The target is the divalent-cation tolerance protein CutA from Pseudomonadota.

Target sequence: MAVIAVLTNLPDSETAFNLAREVVHLRLAACANVLAPATSFYRWEGREEQATEVPVLIKSTPECYVRLESAIRKLHPYSLPEIIAWPLEGSPAYLRWVEQECQPEGAAVPKP

Starting minibinder sequence: HRRGRTQSEQNREAAERMLRLLRRWFKRNRSEILEQFKSGEISKDQMAEQLGALKDRYARQKRAVREEVNQ

Folding the sequences together gives this model.
Amino acid sequence: MAVIAVLTNLPDSETAFNLAREVVHLRLAACANVLAPATSFYRWEGREEQATEVPVLIKSTPECYVRLESAIRKLHPYSLPEIIAWPLEGSPAYLRWVEQECQPEGAAVPKP
Amino acid sequence: HRRGRTQSEQNREAAERMLRLLRRWFKRNRSEILEQFKSGEISKDQMAEQLGALKDRYARQKRAVREEVNQ
Repeated sequence: MAVIAVLTNLPDSETAFNLAREVVHLRLAACANVLAPATSFYRWEGREEQATEVPVLIKSTPECYVRLESAIRKLHPYSLPEIIAWPLEGSPAYLRWVEQECQPEGAAVPKP
Repeated sequence: HRRGRTQSEQNREAAERMLRLLRRWFKRNRSEILEQFKSGEISKDQMAEQLGALKDRYARQKRAVREEVNQ
């Protein structure tokens, strides 16, 4: 499995931009798309609720996932953030680019 | 302070979820390669080569995900 997609929903654009910028900067993702605002409908503590959220679609690798999830949890303002992942299929050149841009360990940390 | 939900425990849980995803993906791809052979899309030698590459990638990815927990 070469590439995964990871989706998380943020409460506003500022938080979404910060998360997207940081995960790409850290090379835990090759790309993070901040999508148009969505309306989320859900049940919480026995009540039906809705909220406006900003989806962030992240392209990464299985090797980066543990660090990526950790980074999302730290940057996400919710105590129970939505973090879902699935395998991606796509053009071979694009999938290779994603793999090349992601740095799952030591290579993401500057050498002494 | 917390009920044991440390960064180390969160990392272990994340790794377990990713290992389950890798296993499901491996099984699906193995089945697809076998079906391509049965349909005549690939030769027996091509099937063996593709299964070998799939197994090697799966083993490497499992090791990489597990190593994130041990650090």

Every structure and binding effect described here is a computational prediction, and none comes from experiment.

## Trial 1: position 5

The swap Arg5 to Ile falls in the binder's opening loop, where the arginine has no lasting contact with the target. It is predicted to be tolerated. Isoleucine finds no partner either, and the starting design remains the baseline.

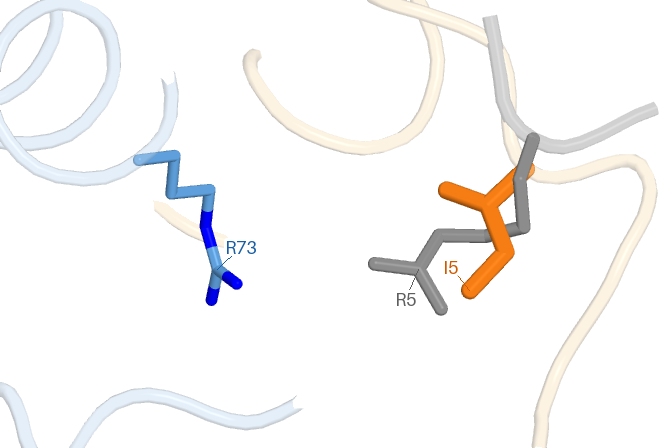
Arg5 to Ile near the target's Arg73, with the old side chain gray, the new one orange and target residues blue. The close-ups each come from a single predicted structure, whose polar contacts are dashed; the discussion ignores those that don't recur across predictions.

## Trial 2: positions 22, 32 and 68

This trial combines Leu22 to Met and Glu32 to Lys in the binder's first helix with Glu68 to Ala in its second. Leu22 lies against the target's Met1 and Pro62, and Glu32 has no stable partner. Glu68 touches the target's Val66 and Arg67, forming a salt bridge with the latter.

The combination comes out ahead in the prediction and becomes the baseline. Met22 keeps the leucine's partners, Lys32 makes no persistent contact, and Ala68 retains the packing without the salt bridge. That bridge appears dispensable, but the gain cannot be assigned to any single swap.

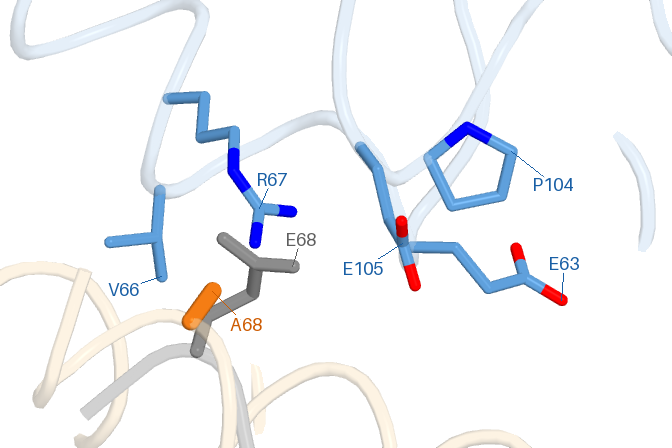
Glu68 to Ala beside the target's Val66 and Arg67.

## Trial 3: position 25

Trp25, a first-helix residue resting on the target's Met1 and Pro87, is changed to Ser. Predicted affinity is about the same, and the baseline stands. Serine still reaches Met1 but loses Pro87, which suggests that the large ring adds little in this arrangement.

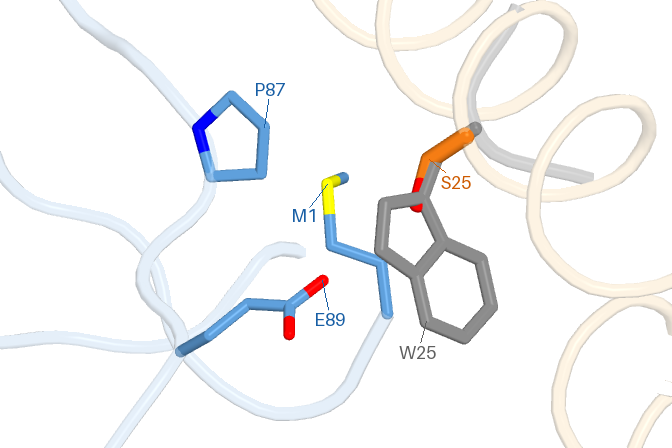
Trp25 to Ser, with the target's Met1, Pro87 and Glu89.

## Trial 4: position 61

Gln61 to Leu alters a second-helix residue that hydrogen-bonds to the backbone of the target's Met1 and to Glu63, against which it also lies. The variant is expected to be a weaker binder and is set aside.

Leucine sits against the target's Pro62 and Glu63 without those hydrogen bonds. The binder's Leu21 and Met22 lose the target's Met1, while its Trp25 gains Ala2 and its Arg57 adds bonds to Glu63 and the Ala2 backbone. These mixed changes leave the cause of the decline unclear.

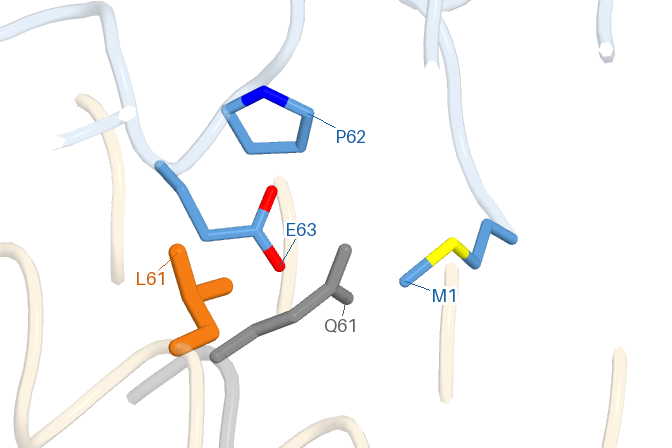
Gln61 to Leu among the target's Met1, Pro62 and Glu63.

## Trial 5: positions 14, 17 and 21

The first helix receives Ala14 to Ser, Arg17 to Tyr and Leu21 to Met. Ala14 touches the target's Tyr65, Arg17 forms a salt bridge with its Glu69 close to the like-charged Arg73, and Leu21 covers its Met1, Trp86 and Pro87.

Together the swaps are predicted to be tolerated, and none is carried forward. Ser14 adds the target's Val66 and a hydrogen bond to Glu69. Tyr17 lies against the target's Tyr65 and Ala85 and bonds to the Ala85 backbone, while Met21 adds Ala85 to the leucine's partners. The extra contacts bring no net benefit, although opposing effects could be hidden within the group.

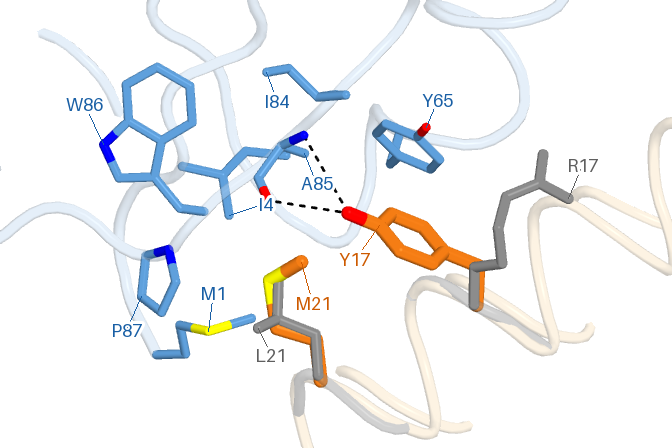
Leu21 to Met and Arg17 to Tyr, facing the target's Tyr65, Ala85, Trp86 and Pro87.

## Trial 6: position 61

Gln61 to Ile replaces the glutamine that hydrogen-bonds to the target's Glu63 and Met1 backbone. Predicted affinity is higher, and Ile61 enters the baseline.

Isoleucine rests on the target's Pro62 and Glu63. The binder's Leu21, Met22 and Trp25 all leave the target's Met1, Trp25 picks up Ala2, and Arg57 gains a salt bridge to Glu63 and a hydrogen bond to the Ala2 backbone. Leucine produces nearly the same pattern with the opposite outcome, so hydrophobicity alone is no explanation. Isoleucine branches closer to the backbone, and that shape may fit better here.

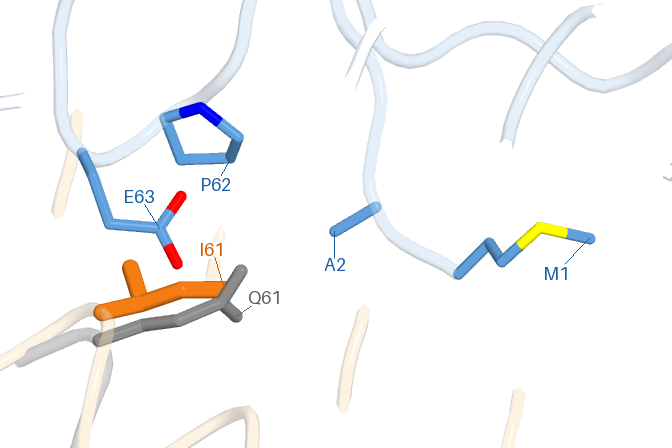
Gln61 to Ile, with the target's Met1, Ala2, Pro62 and Glu63.

## Trial 7: position 21

Leu21, which now lies against the target's Trp86 and Pro87, is changed to Asp. The swap is predicted to be severely damaging and is discarded. Aspartate loses both partners and only grazes the target's Ala85, while the binder's Gln71 comes away from the target's Arg67. A short, charged side chain probably cannot cover this nonpolar strand surface, and shielding its charge from water would be costly.

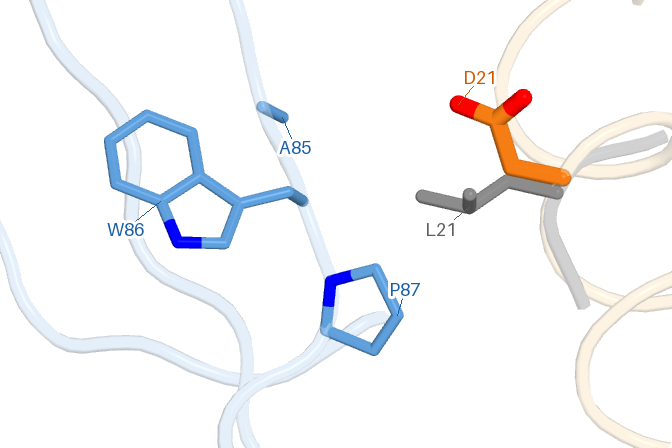
Leu21 to Asp opposite the target's Ala85, Trp86 and Pro87.

## Trial 8: positions 35, 37 and 65

Glu35 to Ala and Phe37 to Tyr change first-helix residues with no regular target contact. They come with Val65 to Ile in the second helix, where the valine just brushes the target's Pro62 and Val66.

The prediction is essentially unchanged, so the baseline is kept. Ala35 and Tyr37 remain uninvolved, and Ile65 settles against the target's Pro62. The binder's Arg57 loses its packing with the target's Ala2, and its Arg5 approaches the like-charged Arg73, which may offset any gain.

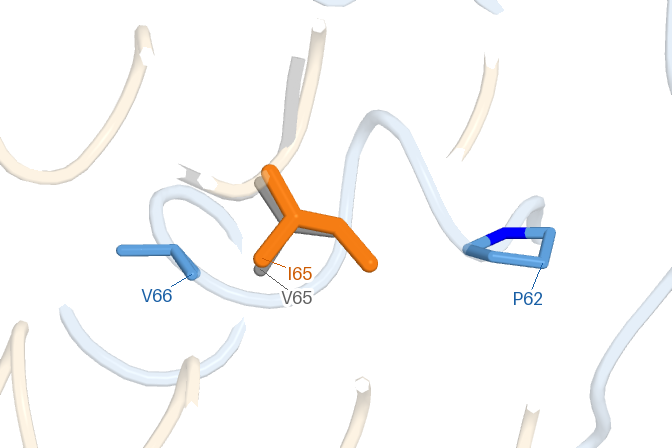
Val65 to Ile beside the target's Pro62 and Val66.

## Trial 9: position 28

Arg28 to Lys modifies a first-helix residue that only skims the target's Pro87 and Glu89. The swap is predicted to be tolerated and is not retained. Lysine has no consistent partner, and the binder's Gln71 loses the target's Arg67, so both contacts seem peripheral.

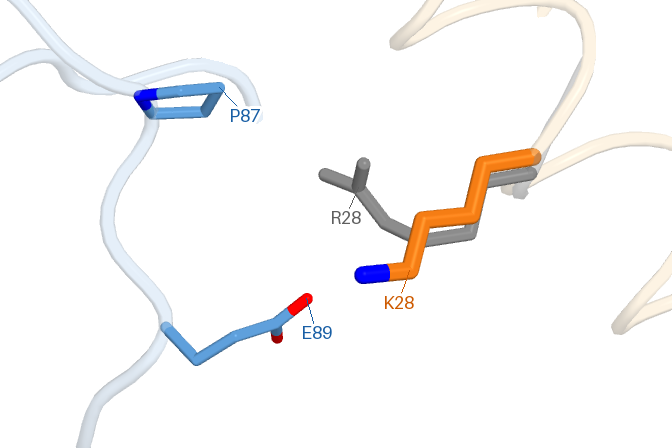
Arg28 to Lys near the target's Pro87 and Glu89.

## Trial 10: position 25

In the current baseline Trp25 leans on the target's Ala2, and here it is changed to Met. This design comes out behind in the prediction and is dropped.

Methionine touches the target's Pro87 instead. The binder's Ala14, Met18 and Val65 gain packing, while Gln71 loses its contact. Since serine is tolerated in trial 3, a simple need for bulk is unlikely. The Ala2 contact, which appears with the change at position 61, may have made tryptophan more useful.

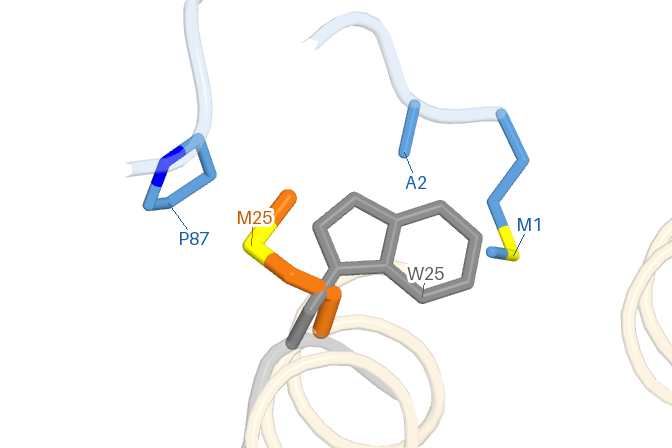
Trp25 to Met, with the target's Met1, Ala2 and Pro87.

## Trial 11: position 64

Ala64 to Glu puts an acid where the second helix meets the target's Glu63. Predicted affinity hardly moves, and the baseline keeps alanine. Glutamate touches the target's Glu63 and Pro104 but sits near its negative Glu105, while the binder's Arg60 gains a salt bridge to Glu63. Added contact and charge repulsion may roughly cancel.

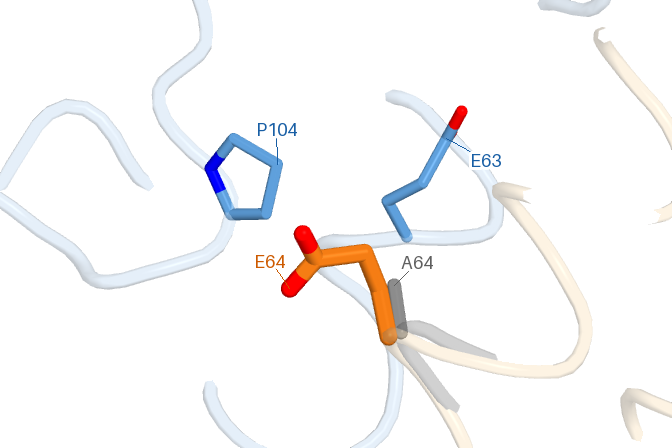
Ala64 to Glu beside the target's Glu63 and Pro104.

## Trial 12: position 7

Gln7, early in the first helix, hydrogen-bonds to the target's Ser70 and is changed to Met. The variant is expected to bind about as well and is not adopted. Methionine gives up the bond and lies along the target's Lys74, apparently an even exchange.

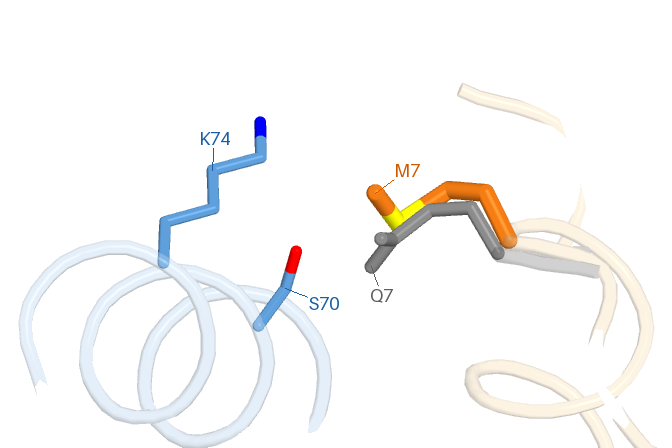
Gln7 to Met, with the target's Ser70 and Lys74.

## Trial 13: position 17

Arg17 to Phe replaces the residue that pairs with the target's Glu69 while lying near its positive Arg73. The swap is predicted to be advantageous and joins the baseline.

The ring rests on the target's Tyr65 and Ala85. The binder's Ala14 also gains the target's Tyr65 and Val66, and its Met18 reaches Ile4. Nonpolar packing and relief from repulsion plausibly outweigh the lost salt bridge. Tyrosine reaches the same patch in trial 5 without a net gain, but its hydroxyl, the accompanying swaps or the different baseline could account for that.

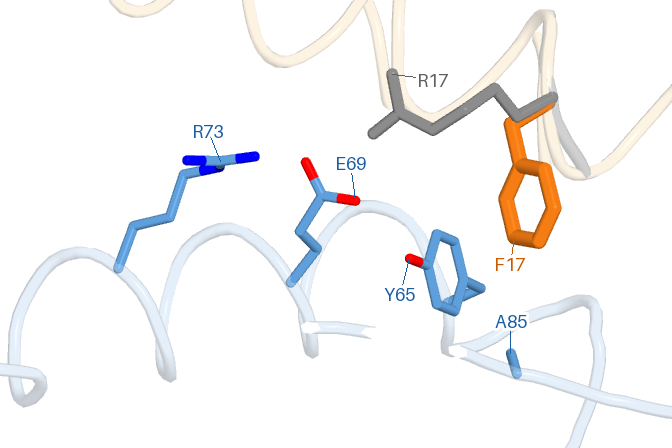
Arg17 to Phe among the target's Tyr65, Glu69, Arg73 and Ala85.

## Trial 14: position 29

Asn29 to Gln lengthens a first-helix side chain that has no settled target contact. The effect is predicted to be neutral, leaving the baseline as it is. Glutamine just reaches the target's Glu89, probably too lightly to matter.

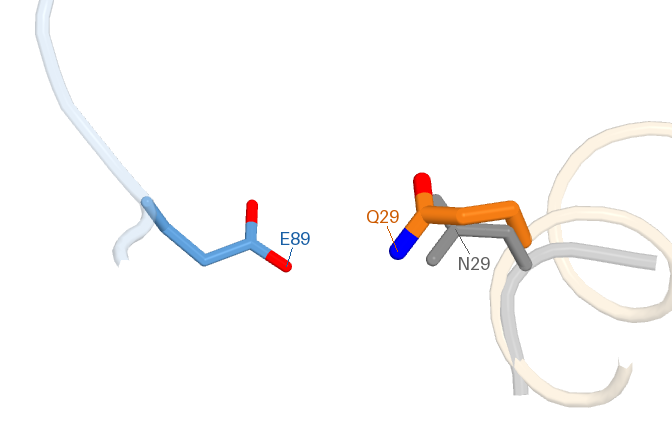
Asn29 to Gln near the target's Glu89.

## Trial 15: position 22

Met22, which lies against the target's Pro62, is changed to Asn. Predicted affinity is much lower, and methionine stays. Asparagine makes no lasting contact, and the binder's Met18 loses the target's Ile4, although Trp25 regains Met1. Leucine and methionine both reach Pro62, so the shorter, polar amide likely leaves a gap in the hydrophobic center of the interface.

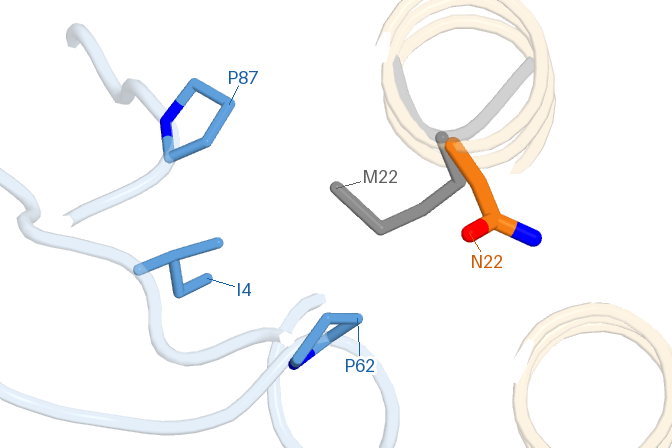
Met22 to Asn, with the target's Ile4, Pro62 and Pro87.

## Trial 16: positions 25, 67 and 68

This trial joins Trp25 to Leu with Glu67 to Arg and Ala68 to Tyr. Trp25 touches the target's Ala2, Glu67 sits near its like-charged Glu105, and Ala68 meets its Val66 and Arg67. The resulting design is expected to be a weaker binder, and all three swaps are left behind.

The binder's new Arg67 forms a salt bridge with the target's Glu105. Tyr68 keeps the alanine's partners and hydrogen-bonds to the target's Glu105 and Pro104 backbone. The binder's Phe26 and Val65 gain packing, but its Lys32 loses a salt bridge that the baseline by now makes with the target's Glu89. Leu25 trades the target's Ala2 for Pro87, as methionine does in trial 10, which makes it a suspect, though its effect is not isolated.

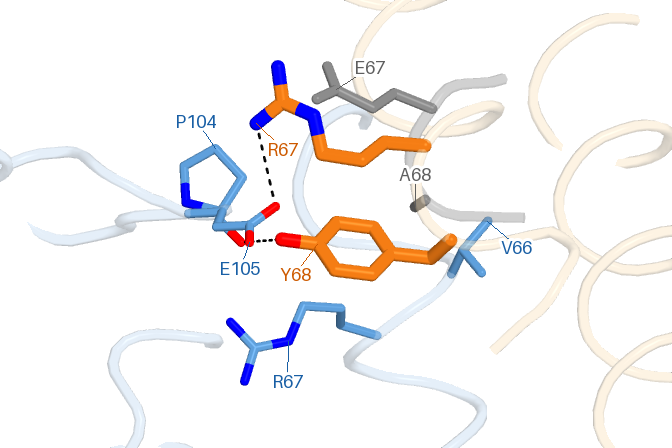
Ala68 to Tyr and Glu67 to Arg, facing the target's Val66, Arg67, Pro104 and Glu105.

## Trial 17: position 61

Ile61 to Leu exchanges one isomer for another against the target's Pro62 and Glu63. The swap is predicted to be damaging, so isoleucine remains. Leucine keeps the same partners, while the binder's Val65 gains the target's Val66 and its Ala14 loses Glu69. These shifts explain little, but the result agrees with trial 4 and points to side-chain shape.

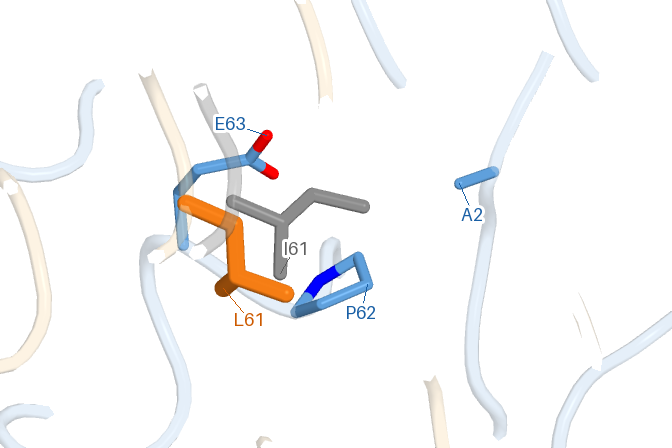
Ile61 to Leu, with the target's Ala2, Pro62 and Glu63.

## Trial 18: position 1

His1 to Asn changes the binder's first residue, which has no sustained contact with the target. It is predicted to be tolerated, and the baseline is unchanged. Asparagine is equally unengaged, as suits a loop end outside the interface.

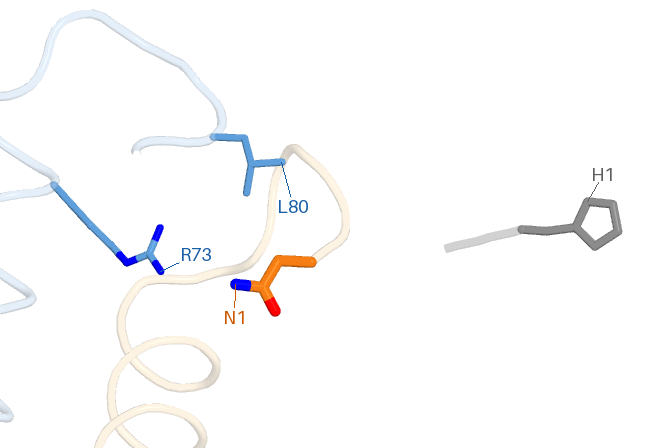
His1 to Asn, with the old binder laid onto the new pose and the target's Arg73 and Leu80 drawn.

## The resulting design

The best design is that of trial 13, which carries Arg17 to Phe, Leu22 to Met, Glu32 to Lys, Gln61 to Ile and Glu68 to Ala. It comes out far ahead of the start in the prediction, and its interface is modelled with confidence.

Final sequence: HRRGRTQSEQNREAAEFMLRLMRRWFKRNRSKILEQFKSGEISKDQMAEQLGALKDRYARIKRAVREAVNQ

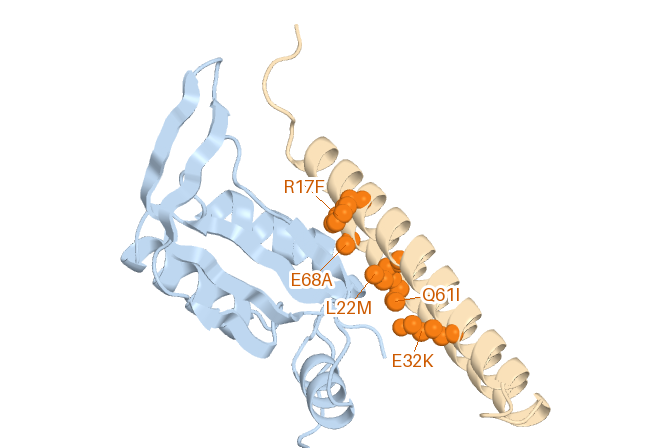
The whole final complex, with the target pale blue, the binder pale orange and side chains that differ from the start as orange spheres.

The predictions favor a hydrophobic face on the binder's first helix. Phe17 covers the target's Tyr65 and Ala85, Leu21 its Trp86 and Pro87, and Met22 its Pro62, with Met18 alongside on its Ile4, Pro62 and Tyr65. On the second helix they favor isoleucine at position 61, against the target's Pro62 and Glu63. With that isoleucine present, tryptophan is preferred to methionine at position 25.

Polar contacts border this core, including salt bridges from the binder's Arg57 to the target's Glu63 and Glu99, although Arg57 itself is untested. The starting salt bridges from binder positions 17 and 68 appear expendable, and the swaps tried at positions 1, 5, 7, 28, 29 and 64 make little predicted difference. The choices to avoid, according to the predictions, are leucine at position 61 and, above all, short charged or polar side chains at positions 21 and 22, where the target presents a nonpolar surface.